Fitting a minibinder to a DUF433 protein

How does a small helical protein cover a surface where greasy side chains, charged groups and exposed backbone lie side by side? This site on a bacterial DUF433 domain-containing protein poses that problem: burying hydrocarbon tends to pay, but polar groups stripped of water need new partners.

The target sequence: MPQESVIVSDPEILGGTPCFRGTRVPVDSLIDYLEAGDSLDEFLDSFPSVDRSAAIAALEEAKALLTARR

The starting binder, 78 residues long: GAERELDRLFLEMIDLARQIRKVGTADKALVARLFSQLDSKMKEFIAIVEKHGINYSSDAYVMFRNAKELHERIQASQ

The two are predicted to dock like this:
Amino acid sequence: MPQESVIVSDPEILGGTPCFRGTRVPVDSLIDYLEAGDSLDEFLDSFPSVDRSAAIAALEEAKALLTARR
Amino acid sequence: GAERELDRLFLEMIDLARQIRKVGTADKALVARLFSQLDSKMKEFIAIVEKHGINYSSDAYVMFRNAKELHERIQASQ
Repeated sequence: MPQESVIVSDPEILGGTPCFRGTRVPVDSLIDYLEAGDSLDEFLDSFPSVDRSAAIAALEEAKALLTARR
Repeated sequence: GAERELDRLFLEMIDLARQIRKVGTADKALVARLFSQLDSKMKEFIAIVEKHGINYSSDAYVMFRNAKELHERIQASQ
């Protein structure tokens, strides 16, 4: 399946770290905030360049990958 | 170049902020040391921006402000 357009790996941005499209914010940061017990709103407050819809889309992609039949 | 150095600093600052959030009130001395490192990197970041006139994402400044506020709350907690 093609990758969601919300996540971009560009070698010129953070050395190719997967980031939210149009930003320099790593997708990993969203996961790290949630693991620390922070809310989605707290993440979005810290990284205002990331739209709520983009963050939700990234989580939906992760969910799809985790639950995919092999 | 200077933009790559800003990228490196931003990633390092994000990691330090994550560590501060993870440690929380469990070890105030460690949080203070982590924040000192974060603050030092932010100063270096600002110096590069000012020296080269680079328009870098405002996310770095917002993330730092939020980390500083968290650090202050952790240190003030009883």

Each trial makes one or more substitutions in the best binder so far, the incumbent, and is judged against it. All structures and outcomes here are computed predictions about the interface, not measurements.

1. Does D59V improve binding, or is it a liability? It is a predicted liability. Asp59, in the binder's third helix, rests against target Val25, Phe47 and Ser49 and hydrogen-bonds to Ser49's backbone and side chain. Valine's side chain cannot make those bonds, which may explain why the variant has no reliable placement. Asp59 stays.

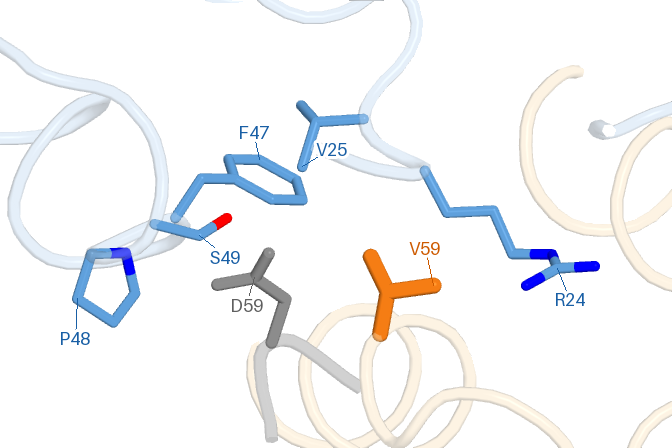
D59V near target Val25, Phe47 and Ser49, with the old side chain gray, the new one orange and target residues blue. Each close-up shows one of several predicted models, with close polar atoms joined by dashes; the text follows the consensus of the predictions, so the two can differ.

2. Does D7E weaken or strengthen the association? Neither, by prediction, so the incumbent stands. In the first helix, both acids touch target Leu14 and hydrogen-bond to its backbone. The longer glutamate loses the salt bridge to target Arg24, and binder Arg21 loses its hydrogen bond to target Tyr33, at no apparent net cost.

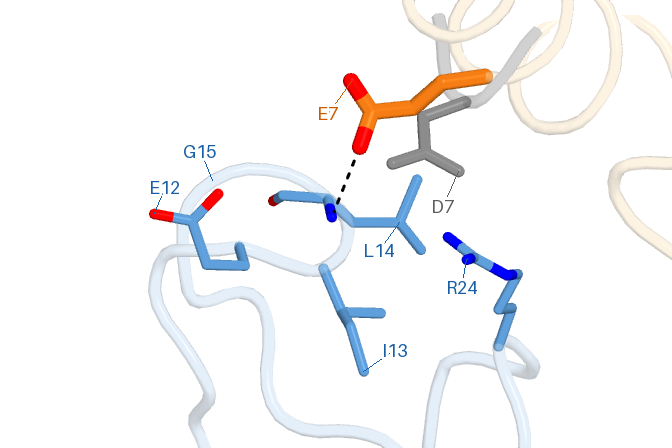
D7E beside target Leu14 and Arg24.

3. What is the verdict on D59L with N66T: tighter, looser or the same? Far looser, as modelled, and neither is kept. The incumbent's Asn66, also in the third helix, hydrogen-bonds to target Ser46 and the backbone of Asp45. With both polar residues replaced, no dependable binding geometry emerges, and the blame cannot be divided.

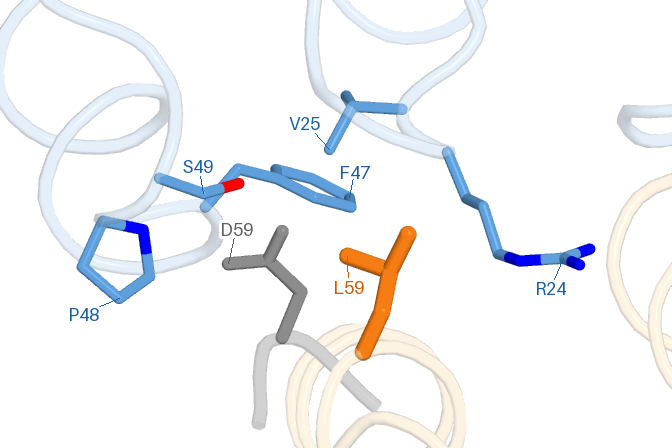
D59L among target Val25, Phe47 and Ser49.

4. If D59H and N66Q go into the binder, is the complex more or less stable? It is predicted to be much less stable, and the pair is dropped. Both newcomers can hydrogen-bond, yet the binder's placement is uncertain, suggesting that polarity alone cannot replace the original pair's fit.

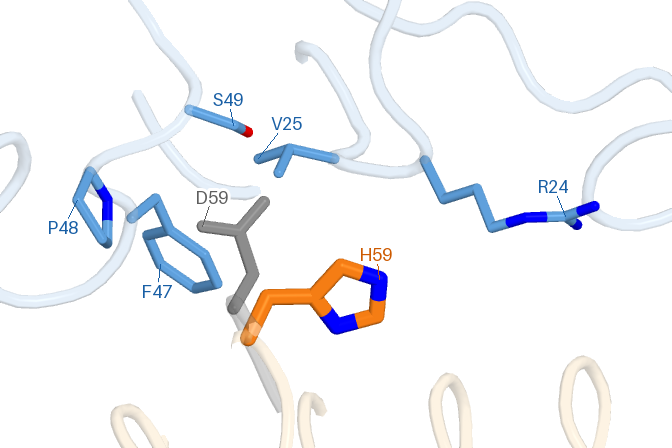
D59H, with the variant laid onto the earlier design's pose, near target Val25, Phe47 and Ser49.

5. Following E3M, how does the binder compare with the incumbent? It is predicted to bind better, and Met3 is carried forward. Early in the first helix, a salt bridge to target Arg24 gives way to packing against that residue, whose hydrocarbon stem plausibly suits flexible methionine. The gain comes despite binder Arg21 losing its hydrogen bond to target Tyr33.

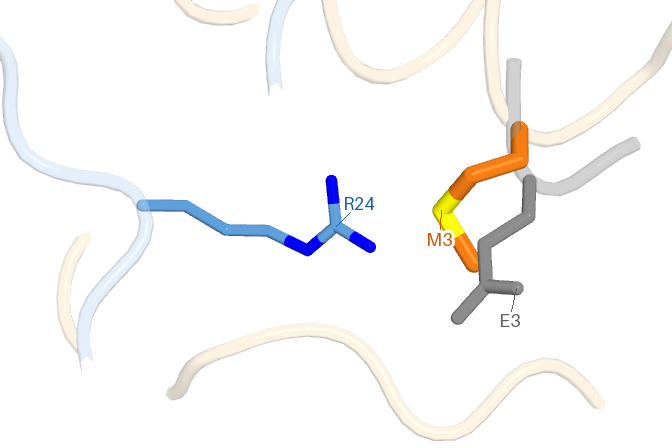
E3M beside target Arg24.

6. Does D59Y help binding, or is it a liability? It is a large predicted liability, so Asp59 remains. The variant cannot be placed with confidence. A bulky ring presumably cannot reproduce the short aspartate's hydrogen bonds to target Ser49.

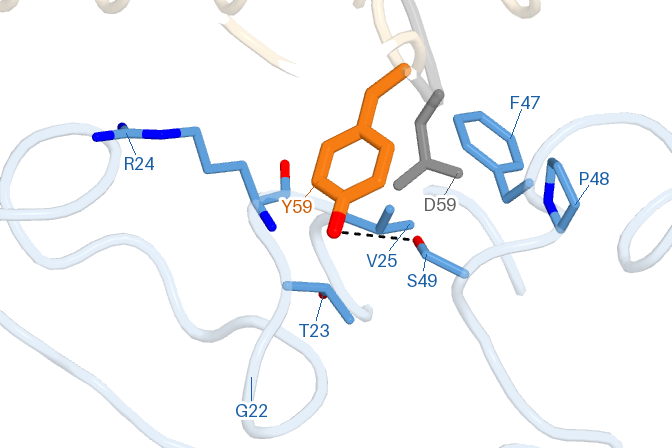
D59Y near target Arg24, Val25, Phe47 and Ser49.

7. Does Y56D weaken or strengthen the association? It weakens it in the model and is set aside. Tyr56, in a binder loop, lies against target Arg24, whereas aspartate finds no lasting contact despite its complementary charge. New packing of binder Phe10 on target Val25, and binder Met63 on target Ser46, apparently fails to make up for the ring.

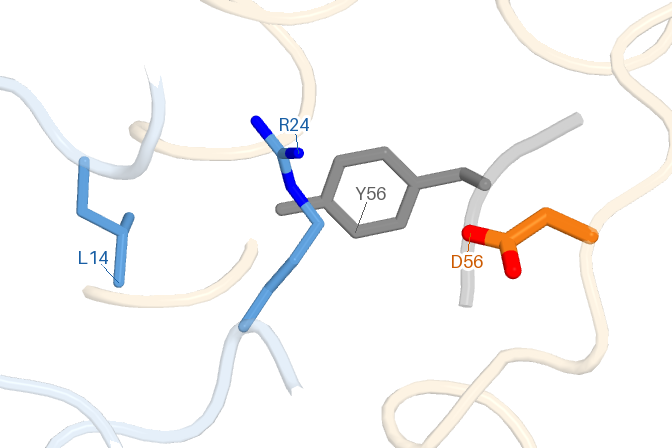
Y56D near target Leu14 and Arg24.

8. Is binding tighter, looser or the same with Q75M? About the same, by prediction, and the incumbent holds. Neither side chain at this position late in the third helix consistently reaches the target.

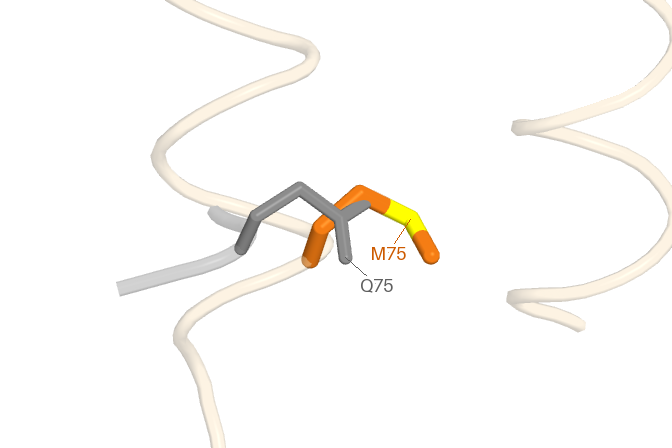
Q75M, with no target residue close enough to be drawn.

9. If F10V goes in, is the complex more or less stable? Less stable, as computed, so Phe10 stays. This first-helix ring meets target Phe47, while the smaller valine touches target Leu14 instead. Binder Asn66 also loses its bond to the target's Asp45 backbone, although binder Arg21 regains its bond to target Tyr33. Lost aromatic packing is a likely cause.

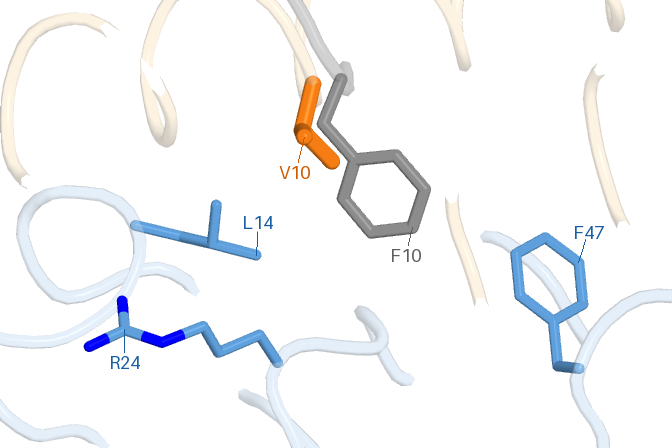
F10V among target Leu14, Arg24 and Phe47.

10. How does the binder compare with the incumbent after V62L? It is expected to bind worse and is not kept. Val62, in the third helix, nestles against target Ser46 and Pro48; leucine retains only Pro48. The compact valine seems the better fit, even though the variant restores binder Arg21's bond to target Tyr33.

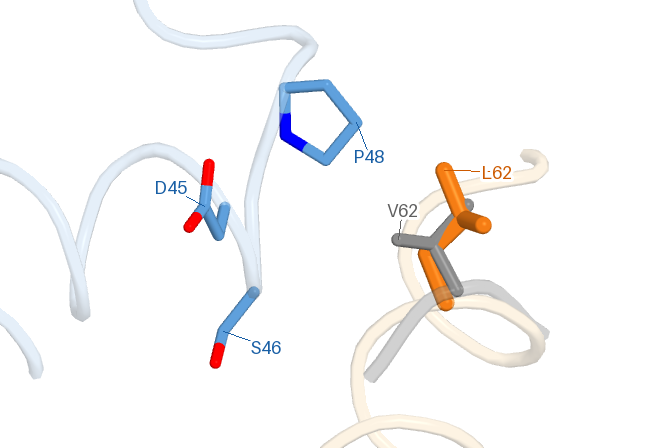
V62L beside target Asp45, Ser46 and Pro48.

11. Does S57P improve binding, or is it a liability? It greatly improves predicted binding and joins the incumbent. Serine in this binder loop has no persistent target contact, but proline settles against target Arg24. Its ring also restricts the backbone, which may steady the loop in a useful shape.

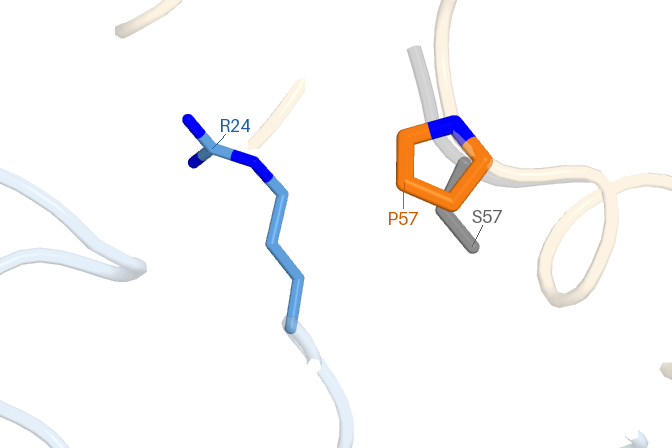
S57P beside target Arg24.

12. Do A17D and K22L together weaken or strengthen the association? They strengthen it in the model, and both are carried forward. Neither original first-helix residue holds a contact with the target. Now Asp17 hydrogen-bonds to target Tyr33 and Leu22 leans on target Ala36. An acceptor suits tyrosine's hydroxyl and a greasy group suits alanine's methyl, but neither substitution can be credited alone.

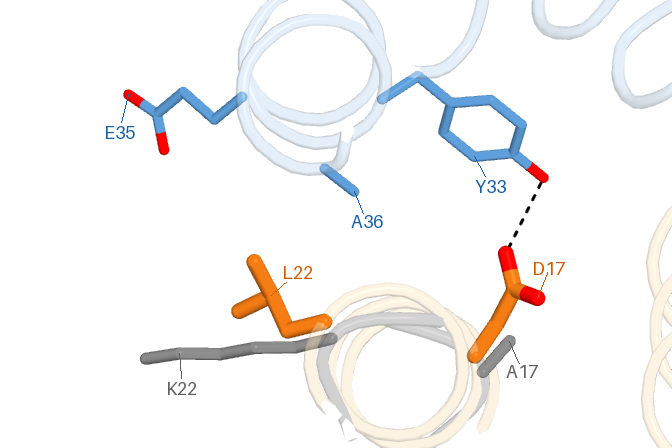
A17D and K22L near target Tyr33, Glu35 and Ala36.

13. What is the verdict on D7H: tighter, looser or the same? Far looser, by prediction, so Asp7 stays. Histidine touches target Leu14 and Arg24 but makes neither aspartate's backbone hydrogen bond nor its salt bridge. Packing on target Arg24 also shifts, with binder Met3 losing contact and Phe10 gaining it.

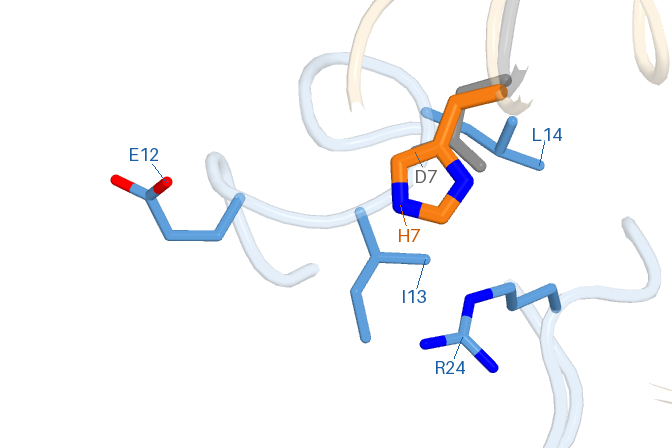
D7H near target Ile13, Leu14 and Arg24.

14. With D7A in the binder, is the complex more or less stable? Much less stable, as modelled, and the incumbent stands. Alanine still touches target Leu14 but forfeits both polar links. Binder Met3 leaves target Arg24, and binder Phe10 trades target Phe47 for Leu14. Since glutamate is tolerated in the starting design, the backbone bond or the negative charge probably matters more than the salt bridge itself.

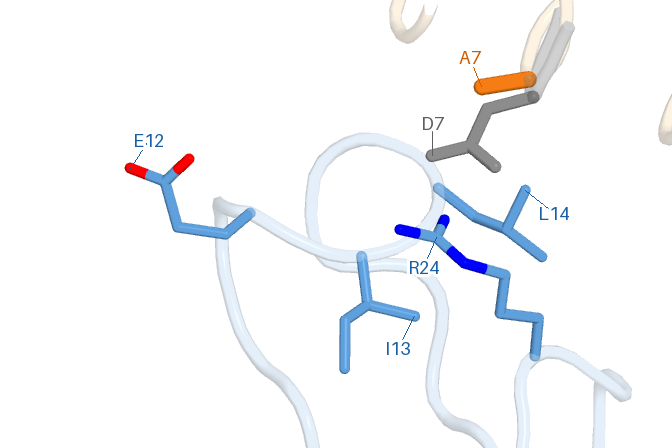
D7A near target Ile13, Leu14 and Arg24.

15. Following L11F, how does the binder compare with the incumbent? Its predicted binding is worse, so Leu11 remains. In the first helix, phenylalanine keeps leucine's contact with target Leu14 and adds Pro26, while binder Asp7 and Phe10 gain packing on target Arg24 and Val25, respectively. However, Asp7 loses its hydrogen bond to the target backbone, which may outweigh those additions.

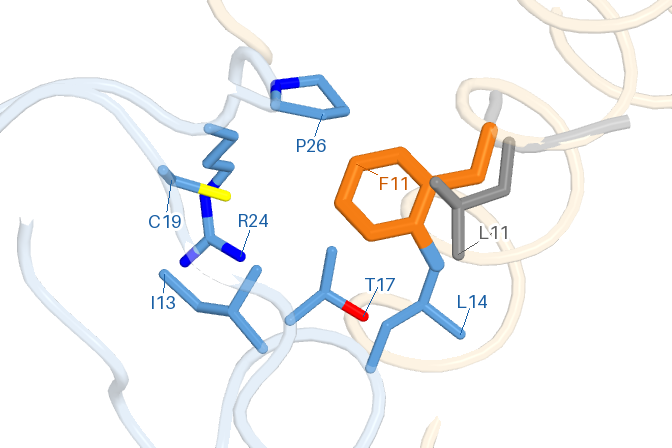
L11F among target Leu14, Thr17 and Pro26.

16. Does M3I improve binding, or is it a liability? Neither; it is predicted to be neutral, and Met3 stays. Methionine lies against target Arg24, whereas isoleucine only grazes it. Close packing may therefore be just part of methionine's advantage over glutamate; the contacts do not settle why.

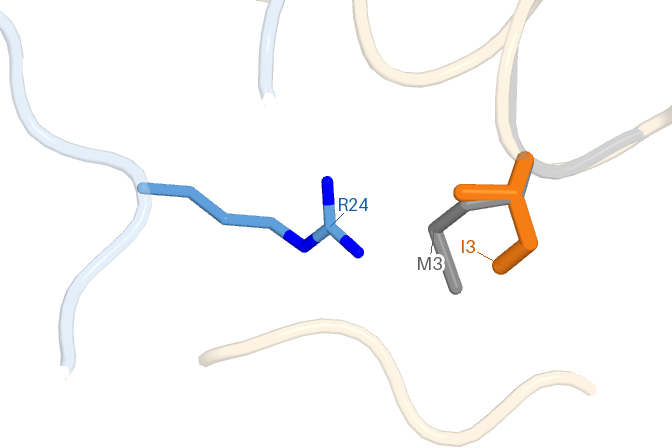
M3I beside target Arg24.

The best design overall comes from trial 12 and carries E3M, A17D, K22L and S57P. It has a confidently modelled interface and is predicted to bind far better than the start.

Its sequence: GAMRELDRLFLEMIDLDRQIRLVGTADKALVARLFSQLDSKMKEFIAIVEKHGINYPSDAYVMFRNAKELHERIQASQ

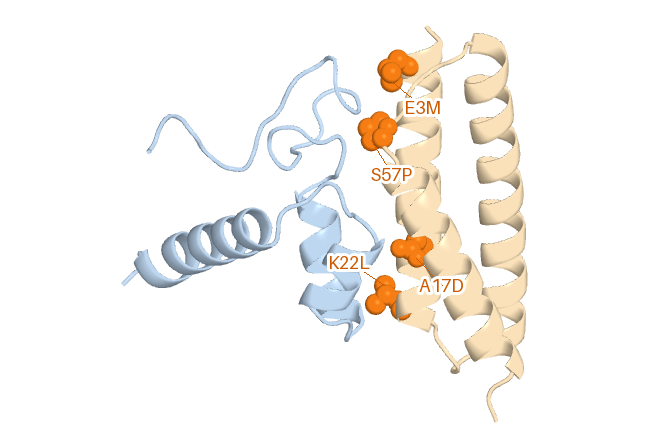
The whole final complex, with the target pale blue, the binder pale orange and side chains that differ from the start as orange spheres.

What does this target want from a binder? The predictions favor acidic side chains that reach its loop backbones: aspartate at binder position 59 for target Ser49, and aspartate or perhaps glutamate at 7 for target Leu14. Around target Arg24 they favor packing from binder Tyr56 and Pro57, with nonpolar methionine or isoleucine at 3.

Across the target's greasy Leu14, Pro26, Phe47 and Pro48, the favored binder keeps aromatic Phe10, aliphatic Leu11 and compact Val62, alongside the untested Ile14 and Met63. Binder Asp17 and Leu22, as a pair, extend the interface along the target helix bearing Tyr33 and Ala36. Binder Arg21 and Asn66 add polar links, though neither is tested alone.

The predictions argue against replacing binder Asp59, removing the acid at 7, shrinking 10 to valine, enlarging 11 or 62, or trading the ring at 56 for an acid simply because an arginine is nearby.